Refining a minibinder against pyocin activator protein PrtN

The starting design is a 63-residue, three-helix minibinder that rests mainly on its first two helices against the target, pyocin activator protein PrtN from Pseudomonadota. All structures and outcomes here are computed predictions, untested by experiment.

Target sequence: MNPTIDTGFMLALRYRAPVISLETACADFMPHLSIEVARRRAKVQTLPFPVFQADKSQKTTFFVNVSDLAAWLESSREQAAETWMKMHNMKTEK

Starting binder sequence: SDELEEFIYPFAFMAVIDGVSRETFLAIVRARLRERGASPGERRRLTRLAARQFDEYLARRSQ

Here is the predicted structure of the unmutated complex.
Amino acid sequence: MNPTIDTGFMLALRYRAPVISLETACADFMPHLSIEVARRRAKVQTLPFPVFQADKSQKTTFFVNVSDLAAWLESSREQAAETWMKMHNMKTEK
Amino acid sequence: SDELEEFIYPFAFMAVIDGVSRETFLAIVRARLRERGASPGERRRLTRLAARQFDEYLARRSQ
Repeated sequence: MNPTIDTGFMLALRYRAPVISLETACADFMPHLSIEVARRRAKVQTLPFPVFQADKSQKTTFFVNVSDLAAWLESSREQAAETWMKMHNMKTEK
Repeated sequence: SDELEEFIYPFAFMAVIDGVSRETFLAIVRARLRERGASPGERRRLTRLAARQFDEYLARRSQ
């Protein structure tokens, strides 16, 4: 409804921080994952956004840059637009 | 499985923020599930999940 607002700006308003915990990110955007599964995926870097540890001694404590989360959400918007265009061209595939 | 439904959450969030109608959002969800090889049962279940998640994000925005 308003002028296009940058995804990073929206997330900054939501979190009021440049970095959030993996738990917070998953609660909002991957609620189907238990924290145990999310940490396993973080350790092997199979989450759809980058994660990092603030301290190597805290091997199960992961964080997410809000800017990286925003980039992932923007990518989801772009993929949706591609799908929308394919739907409108479906009759021409024959 | 988990990867099949994973795209729904960020897409629903962005659809709500962008003002995409519920109808359009769900149509795109169904198309993507079809492209990714979801069975008819999986498509019904995940489309229902997507509708629920869209409604939850929309409710949070207005509160």

On binder helix 1, Pro10, Phe13 and Met14 cover a hydrophobic target patch that includes Phe29, Trp72 and Leu73, while the binder's Tyr9 lies against a neighbouring loop. Helix 2 sets Ile28 against target Ala80, Thr83 and Trp84. Binder Glu6, Asp18 and Arg60 form salt bridges with target Arg41, Arg77 and Asp28, respectively. Each mutant is built from the best design so far, called the parent.

Mutant 1. Problem: What happens when Ile17 goes to Leu and Ala27 to Leu? Solution: Predicted affinity increases, and both edits are kept. On helix 1, Leu17 packs against target Met10, which isoleucine only grazes, so its different branching may fit better. Position 27 still just brushes target Met87. Elsewhere, binder Tyr9 loses target Phe29, and binder Arg60 leaves the like-charged target Arg14. Neither edit can be credited alone.

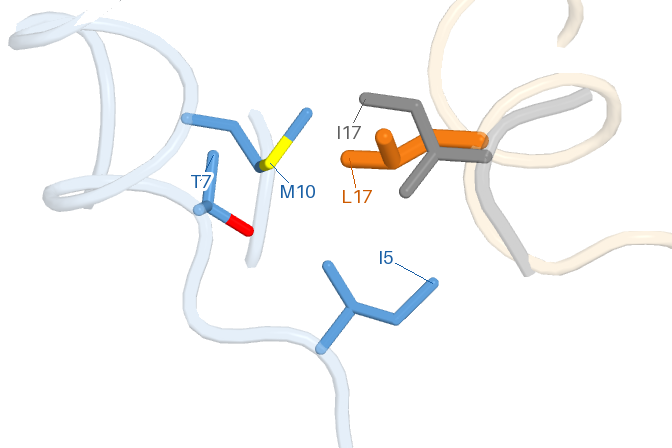
Ile17 to Leu beside target Ile5, Thr7 and Met10, with the old side chain gray, the new one orange and target residues blue. Here and below, any dashes link polar atoms that lie close in one sampled model; some don't hold up in repeat predictions, and the text doesn't count them.

Mutant 2. Problem: How do Ile28 to Leu and Arg32 to Phe affect binding? Solution: Predicted affinity decreases sharply, and the parent stays. On helix 2, Ile28 fits against target Ala80, Thr83 and Trp84, and binder Arg32 hydrogen-bonds to target Gln79. Phenylalanine cannot supply that bond, and leucine may fit differently. The mutant has no reliable modelled placement, so these reasons are inferences.

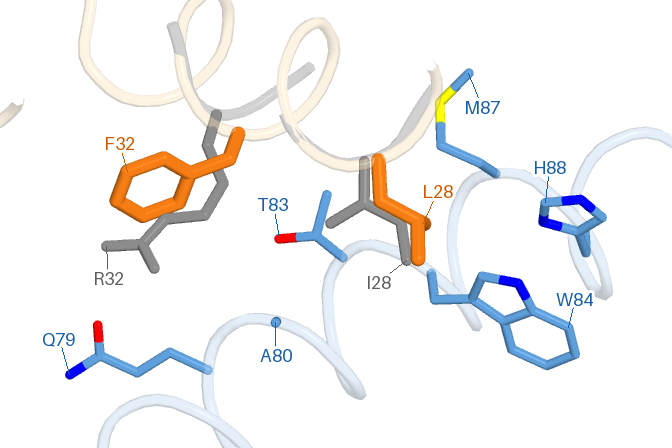
Ile28 to Leu and Arg32 to Phe, with target Gln79, Thr83 and Trp84.

Mutant 3. Problem: What about Glu6 to Arg with Phe13 to His? Solution: The pair is predicted to diminish binding greatly and is dropped. Arginine would turn the salt bridge with target Arg41 into repulsion, while the more polar histidine probably suits target Phe29 and Leu73 less well than phenylalanine.

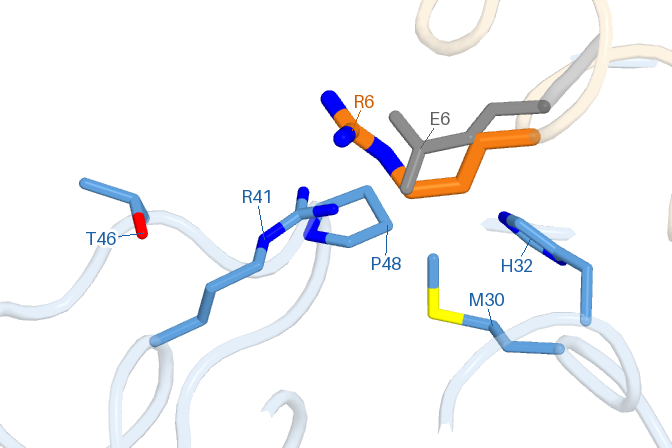
Glu6 to Arg, overlaid on the parent's pose near target Met30 and Arg41.

Mutant 4. Problem: What follows from Leu27 to Phe and Ile28 to Met? Solution: Predicted affinity decreases steeply, so neither is kept. Leu27 hardly reaches the target, whereas Ile28 is central to helix 2's packing. Flexible methionine may sit less snugly beside target Trp84, though the added ring could also interfere.

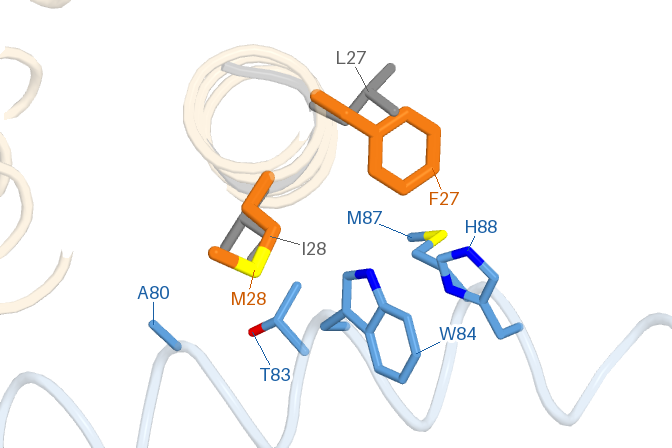
Leu27 to Phe and Ile28 to Met, with target Trp84 and Met87.

Mutant 5. Problem: How does Met14 to Trp fare alongside Arg32 to Asn? Solution: A large decrease in predicted affinity leaves the parent in place. Met14 lies among target Thr7, Leu73 and Arg77, where tryptophan may be too bulky. Asparagine may be too short to keep arginine's hydrogen bond to target Gln79.

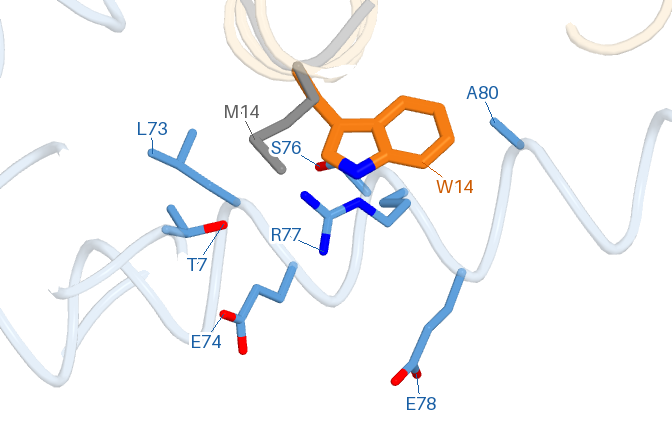
Met14 to Trp, overlaid on the parent's pose near target Thr7, Leu73 and Arg77.

Mutant 6. Problem: What do Phe11 to Glu and Ala31 to Arg do? Solution: They are predicted to diminish binding severely and are discarded. Phe11 rests on target Ala80, and binder Ala31 on target Met87. Both edits bring charge to nonpolar contacts, where shedding water is probably costly.

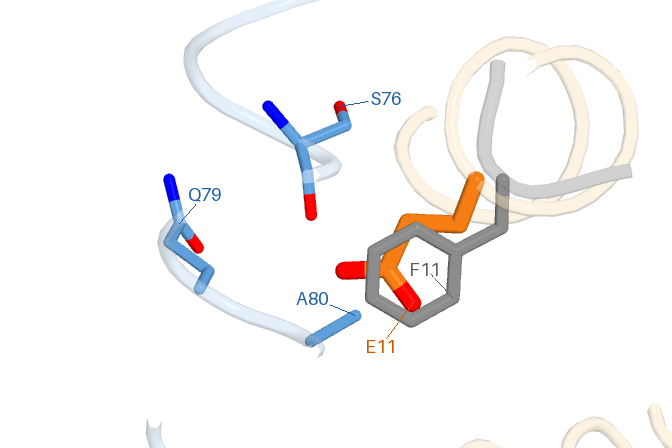
Phe11 to Glu, with target Ser76, Gln79 and Ala80.

Mutant 7. Problem: What if Pro10 goes to Thr and Met14 to Ser? Solution: Predicted affinity decreases greatly, and the parent stands. Pro10 nestles against target Trp72 and Ser76, while binder Met14 reaches target Leu73. Small hydroxyl-bearing side chains would probably cover this largely hydrophobic surface poorly.

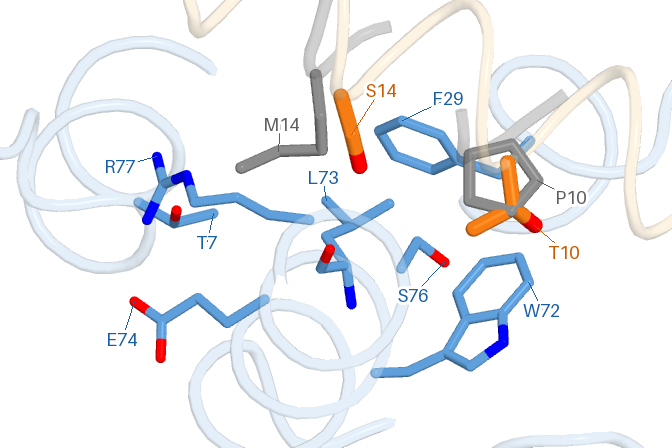
Pro10 to Thr and Met14 to Ser, overlaid on the parent's pose near target Trp72 and Leu73.

Mutant 8. Problem: What is the effect of Tyr9 to Ile with Ile28 to Val? Solution: Predicted affinity decreases sharply, and both are set aside. The first edit removes the ring lying against target Pro31 and His32. The second shortens the side chain facing target Ala80 and Trp84, so packing may loosen on both binder helices.

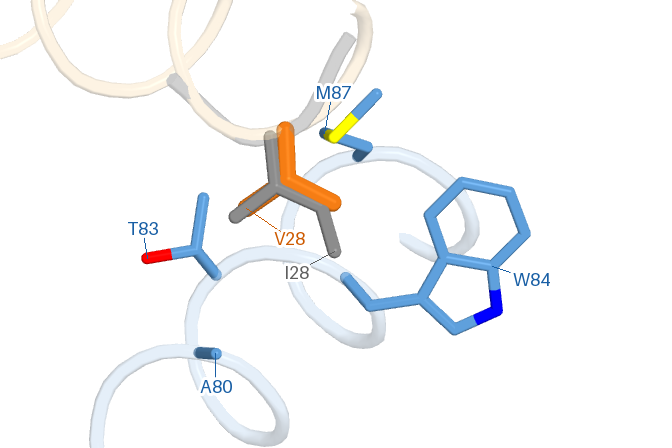
Ile28 to Val, overlaid on the parent's pose near target Ala80, Thr83 and Trp84.

Mutant 9. Problem: What comes of Phe11 to Ile and Phe54 to Tyr? Solution: The pair is predicted to boost binding, making this the parent. Ile11 keeps target Ala80 and adds target Ser76, perhaps because a branched side chain fits closer. Position 54, on helix 3, has no lasting target contact either way but could act indirectly. Binder Tyr9 regains target Phe29, and binder Arg60 pairs with target Asp28 while again nearing target Arg14.

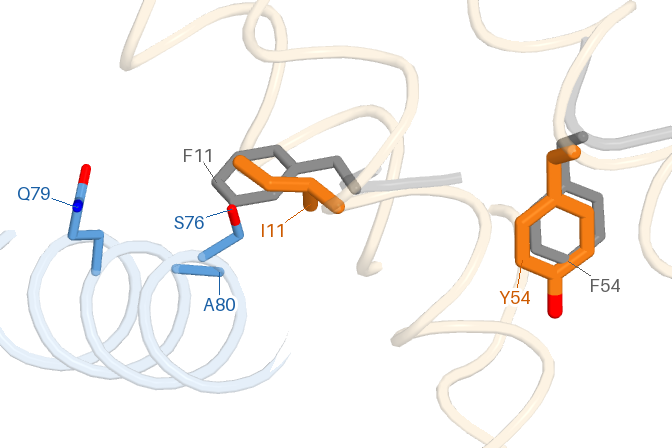
Phe11 to Ile and Phe54 to Tyr, with target Ser76, Gln79 and Ala80.

Mutant 10. Problem: How do Glu6 to Asp and Phe13 to Tyr fare? Solution: Predicted affinity increases, and both carry forward. The shorter Asp6 retains target Met30 and the salt bridge to target Arg41, and adds a hydrogen bond to target His32. Binder Tyr13 keeps target Phe29 and Leu73 but loses target Leu11. Elsewhere, binder Asp2 gains target Leu33 and a salt bridge to Arg41, while binder Met14 loses target Thr7. The richer polar network may explain the gain, though neither edit is isolated.

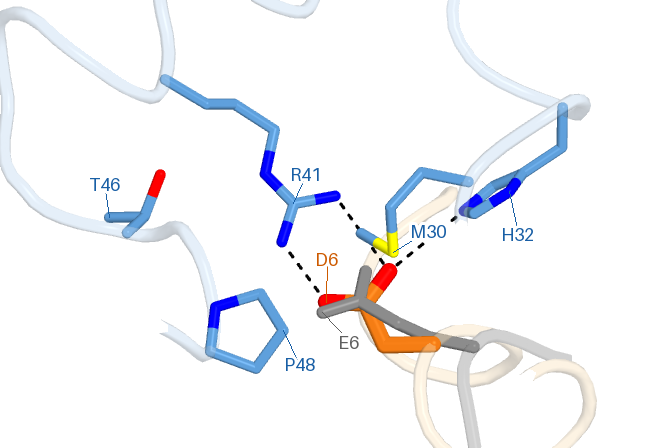
Glu6 to Asp, with target Met30, His32 and Arg41.

Mutant 11. Problem: What about Glu3 to Gln with Asp6 to Val? Solution: Predicted affinity decreases steeply, so the parent remains. Glu3 only skims target Arg41 and Thr46, but valine forfeits Asp6's salt bridge and hydrogen bond. Removing two acids near the target's arginine is the likely cost.

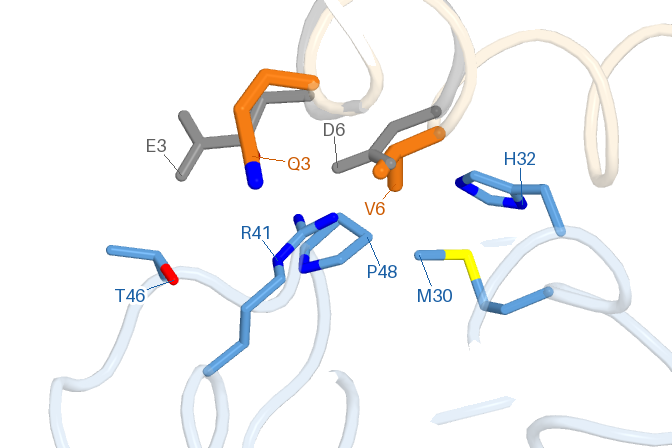
Glu3 to Gln and Asp6 to Val, overlaid on the parent's pose near target His32 and Arg41.

Mutant 12. Problem: What happens with Asp2 to Ile and Tyr13 to Arg? Solution: These edits are predicted to diminish binding greatly and are dropped. Isoleucine cannot keep Asp2's salt bridge to target Arg41, and arginine probably makes a poor substitute for a ring against the target's nonpolar Phe29 and Leu73.

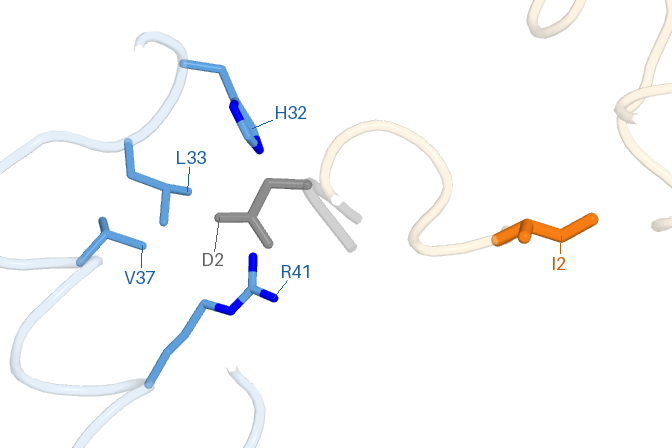
Asp2 to Ile, overlaid on the parent's pose near target Leu33 and Arg41.

Mutant 13. Problem: What do Phe25 to Leu and Arg61 to Leu do? Solution: Predicted affinity increases, and this mutant becomes the parent. Neither position, on helices 2 and 3 respectively, touches the target consistently before or after, so their own contacts do not explain the result. Elsewhere, binder Pro10 gains target Leu73, the backbone of binder Ile11 hydrogen-bonds to target Ser76, and binder Arg60 packs against target Arg14, suggesting an indirect adjustment.

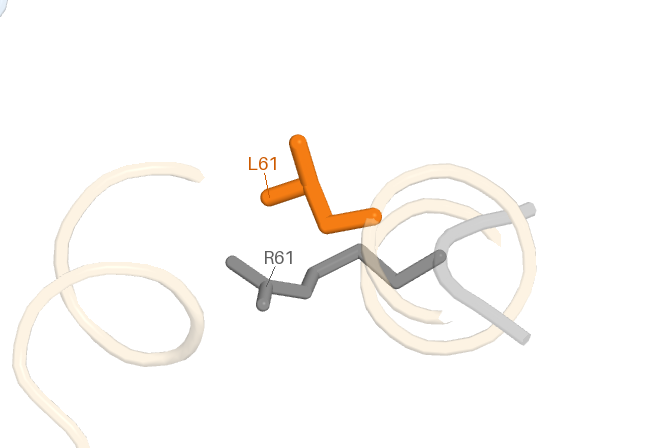
Arg61 to Leu, with no target residue near enough to draw.

Mutant 14. Problem: What if Asp2 goes to Met and Arg60 to Glu? Solution: Predicted affinity decreases sharply, and neither is retained. Asp2 now only grazes the target, whereas Arg60 forms a salt bridge with target Asp28. Glutamate might suit the nearby target Arg14, but would probably repel Asp28.

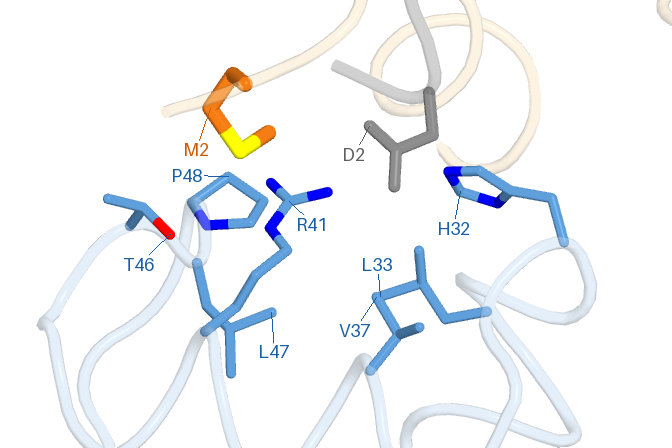
Asp2 to Met, overlaid on the parent's pose near target Leu33, Val37 and Arg41.

Mutant 15. Problem: How does Tyr9 to Leu fare with Ala31 to Ile? Solution: The combination is predicted to diminish binding severely and is discarded. Leucine may not match tyrosine's broad contact with target Phe29, Pro31 and His32, and isoleucine may crowd target Met87 where alanine fits.

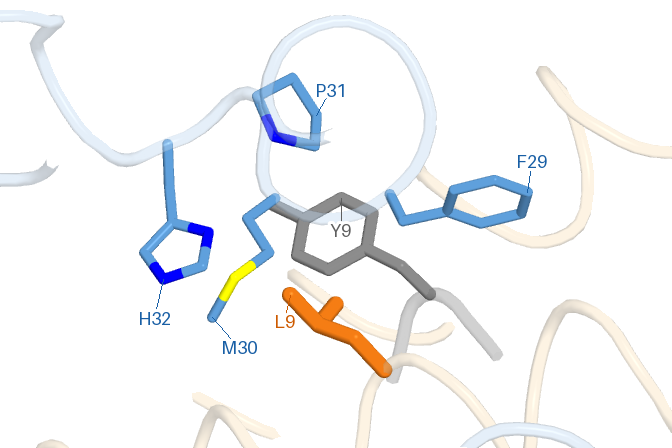
Tyr9 to Leu, with target Phe29, Pro31 and His32.

Mutant 16. Problem: What follows from Asp2 to Tyr and Tyr9 to Arg? Solution: Predicted affinity decreases greatly, leaving the parent unchanged. Losing Tyr9's ring against the target loop is a plausible cause, though removing even a loosely engaged acid near target Arg41 could contribute.

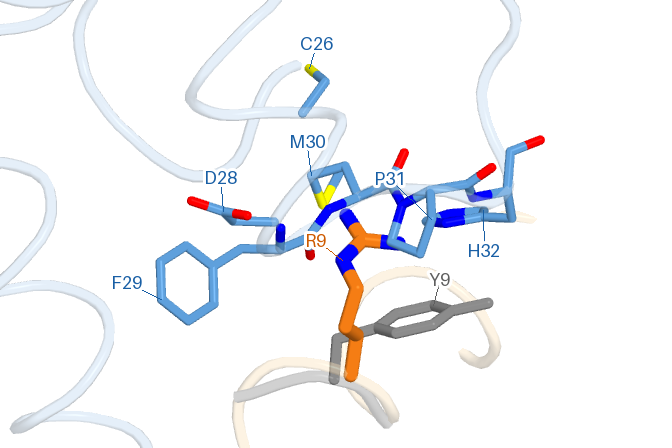
Tyr9 to Arg, overlaid on the parent's pose near target Phe29, Pro31 and His32.

Mutant 17. Problem: What is the effect of Glu5 to Arg with Tyr13 to Glu? Solution: Predicted affinity decreases steeply, and the parent stays. Glu5 leans on target His32, where reversing the charge may be unfavorable. Glutamate at binder position 13 would replace aromatic packing with a charge against target Phe29 and Leu73.

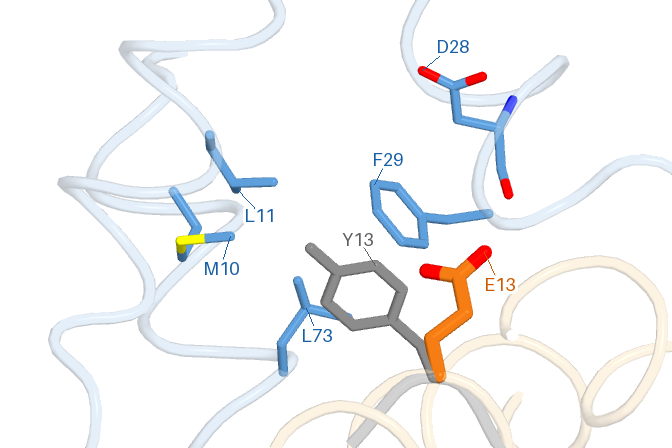
Tyr13 to Glu, overlaid on the parent's pose near target Phe29 and Leu73.

The best design is mutant 13, which combines its own edits with those of mutants 1, 9 and 10. Its interface is confidently modelled, and its predicted binding is far better than the starting design's.

Final binder sequence: SDELEDFIYPIAYMAVLDGVSRETLLLIVRARLRERGASPGERRRLTRLAARQYDEYLARLSQ

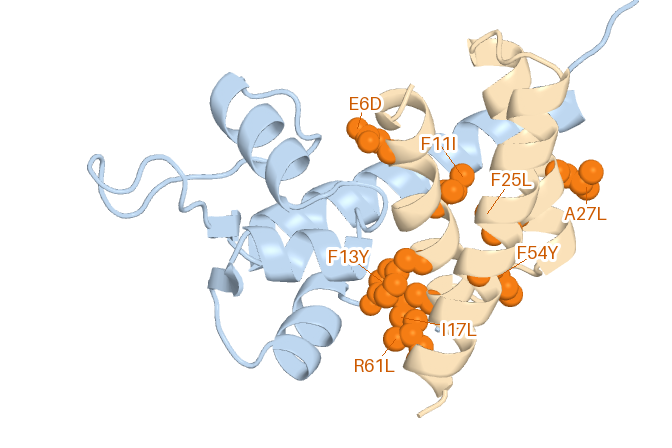
The final complex, with the target pale blue, the binder pale orange and side chains that differ from the start as orange spheres.

Since every edit comes paired, preferences at single positions are inferences. The predictions favor a mostly hydrophobic helix 1 face: aromatic rings at binder positions 9 and 13 around target Phe29, with Pro10, Ile11, Met14 and Leu17 covering the adjoining helices. On helix 2, they favor Ile28 against target Trp84, a small residue at binder position 31, and Arg32 reaching target Gln79. Around this core, they favor complementary charges, with binder Asp6, Asp18 and Arg60 facing target Arg41, Arg77 and Asp28, although Asp18 is never varied. They disfavor charged or small polar groups on the hydrophobic face, loss of either ring, reshaping Ile28, and removing or reversing the charges at binder positions 6 and 60.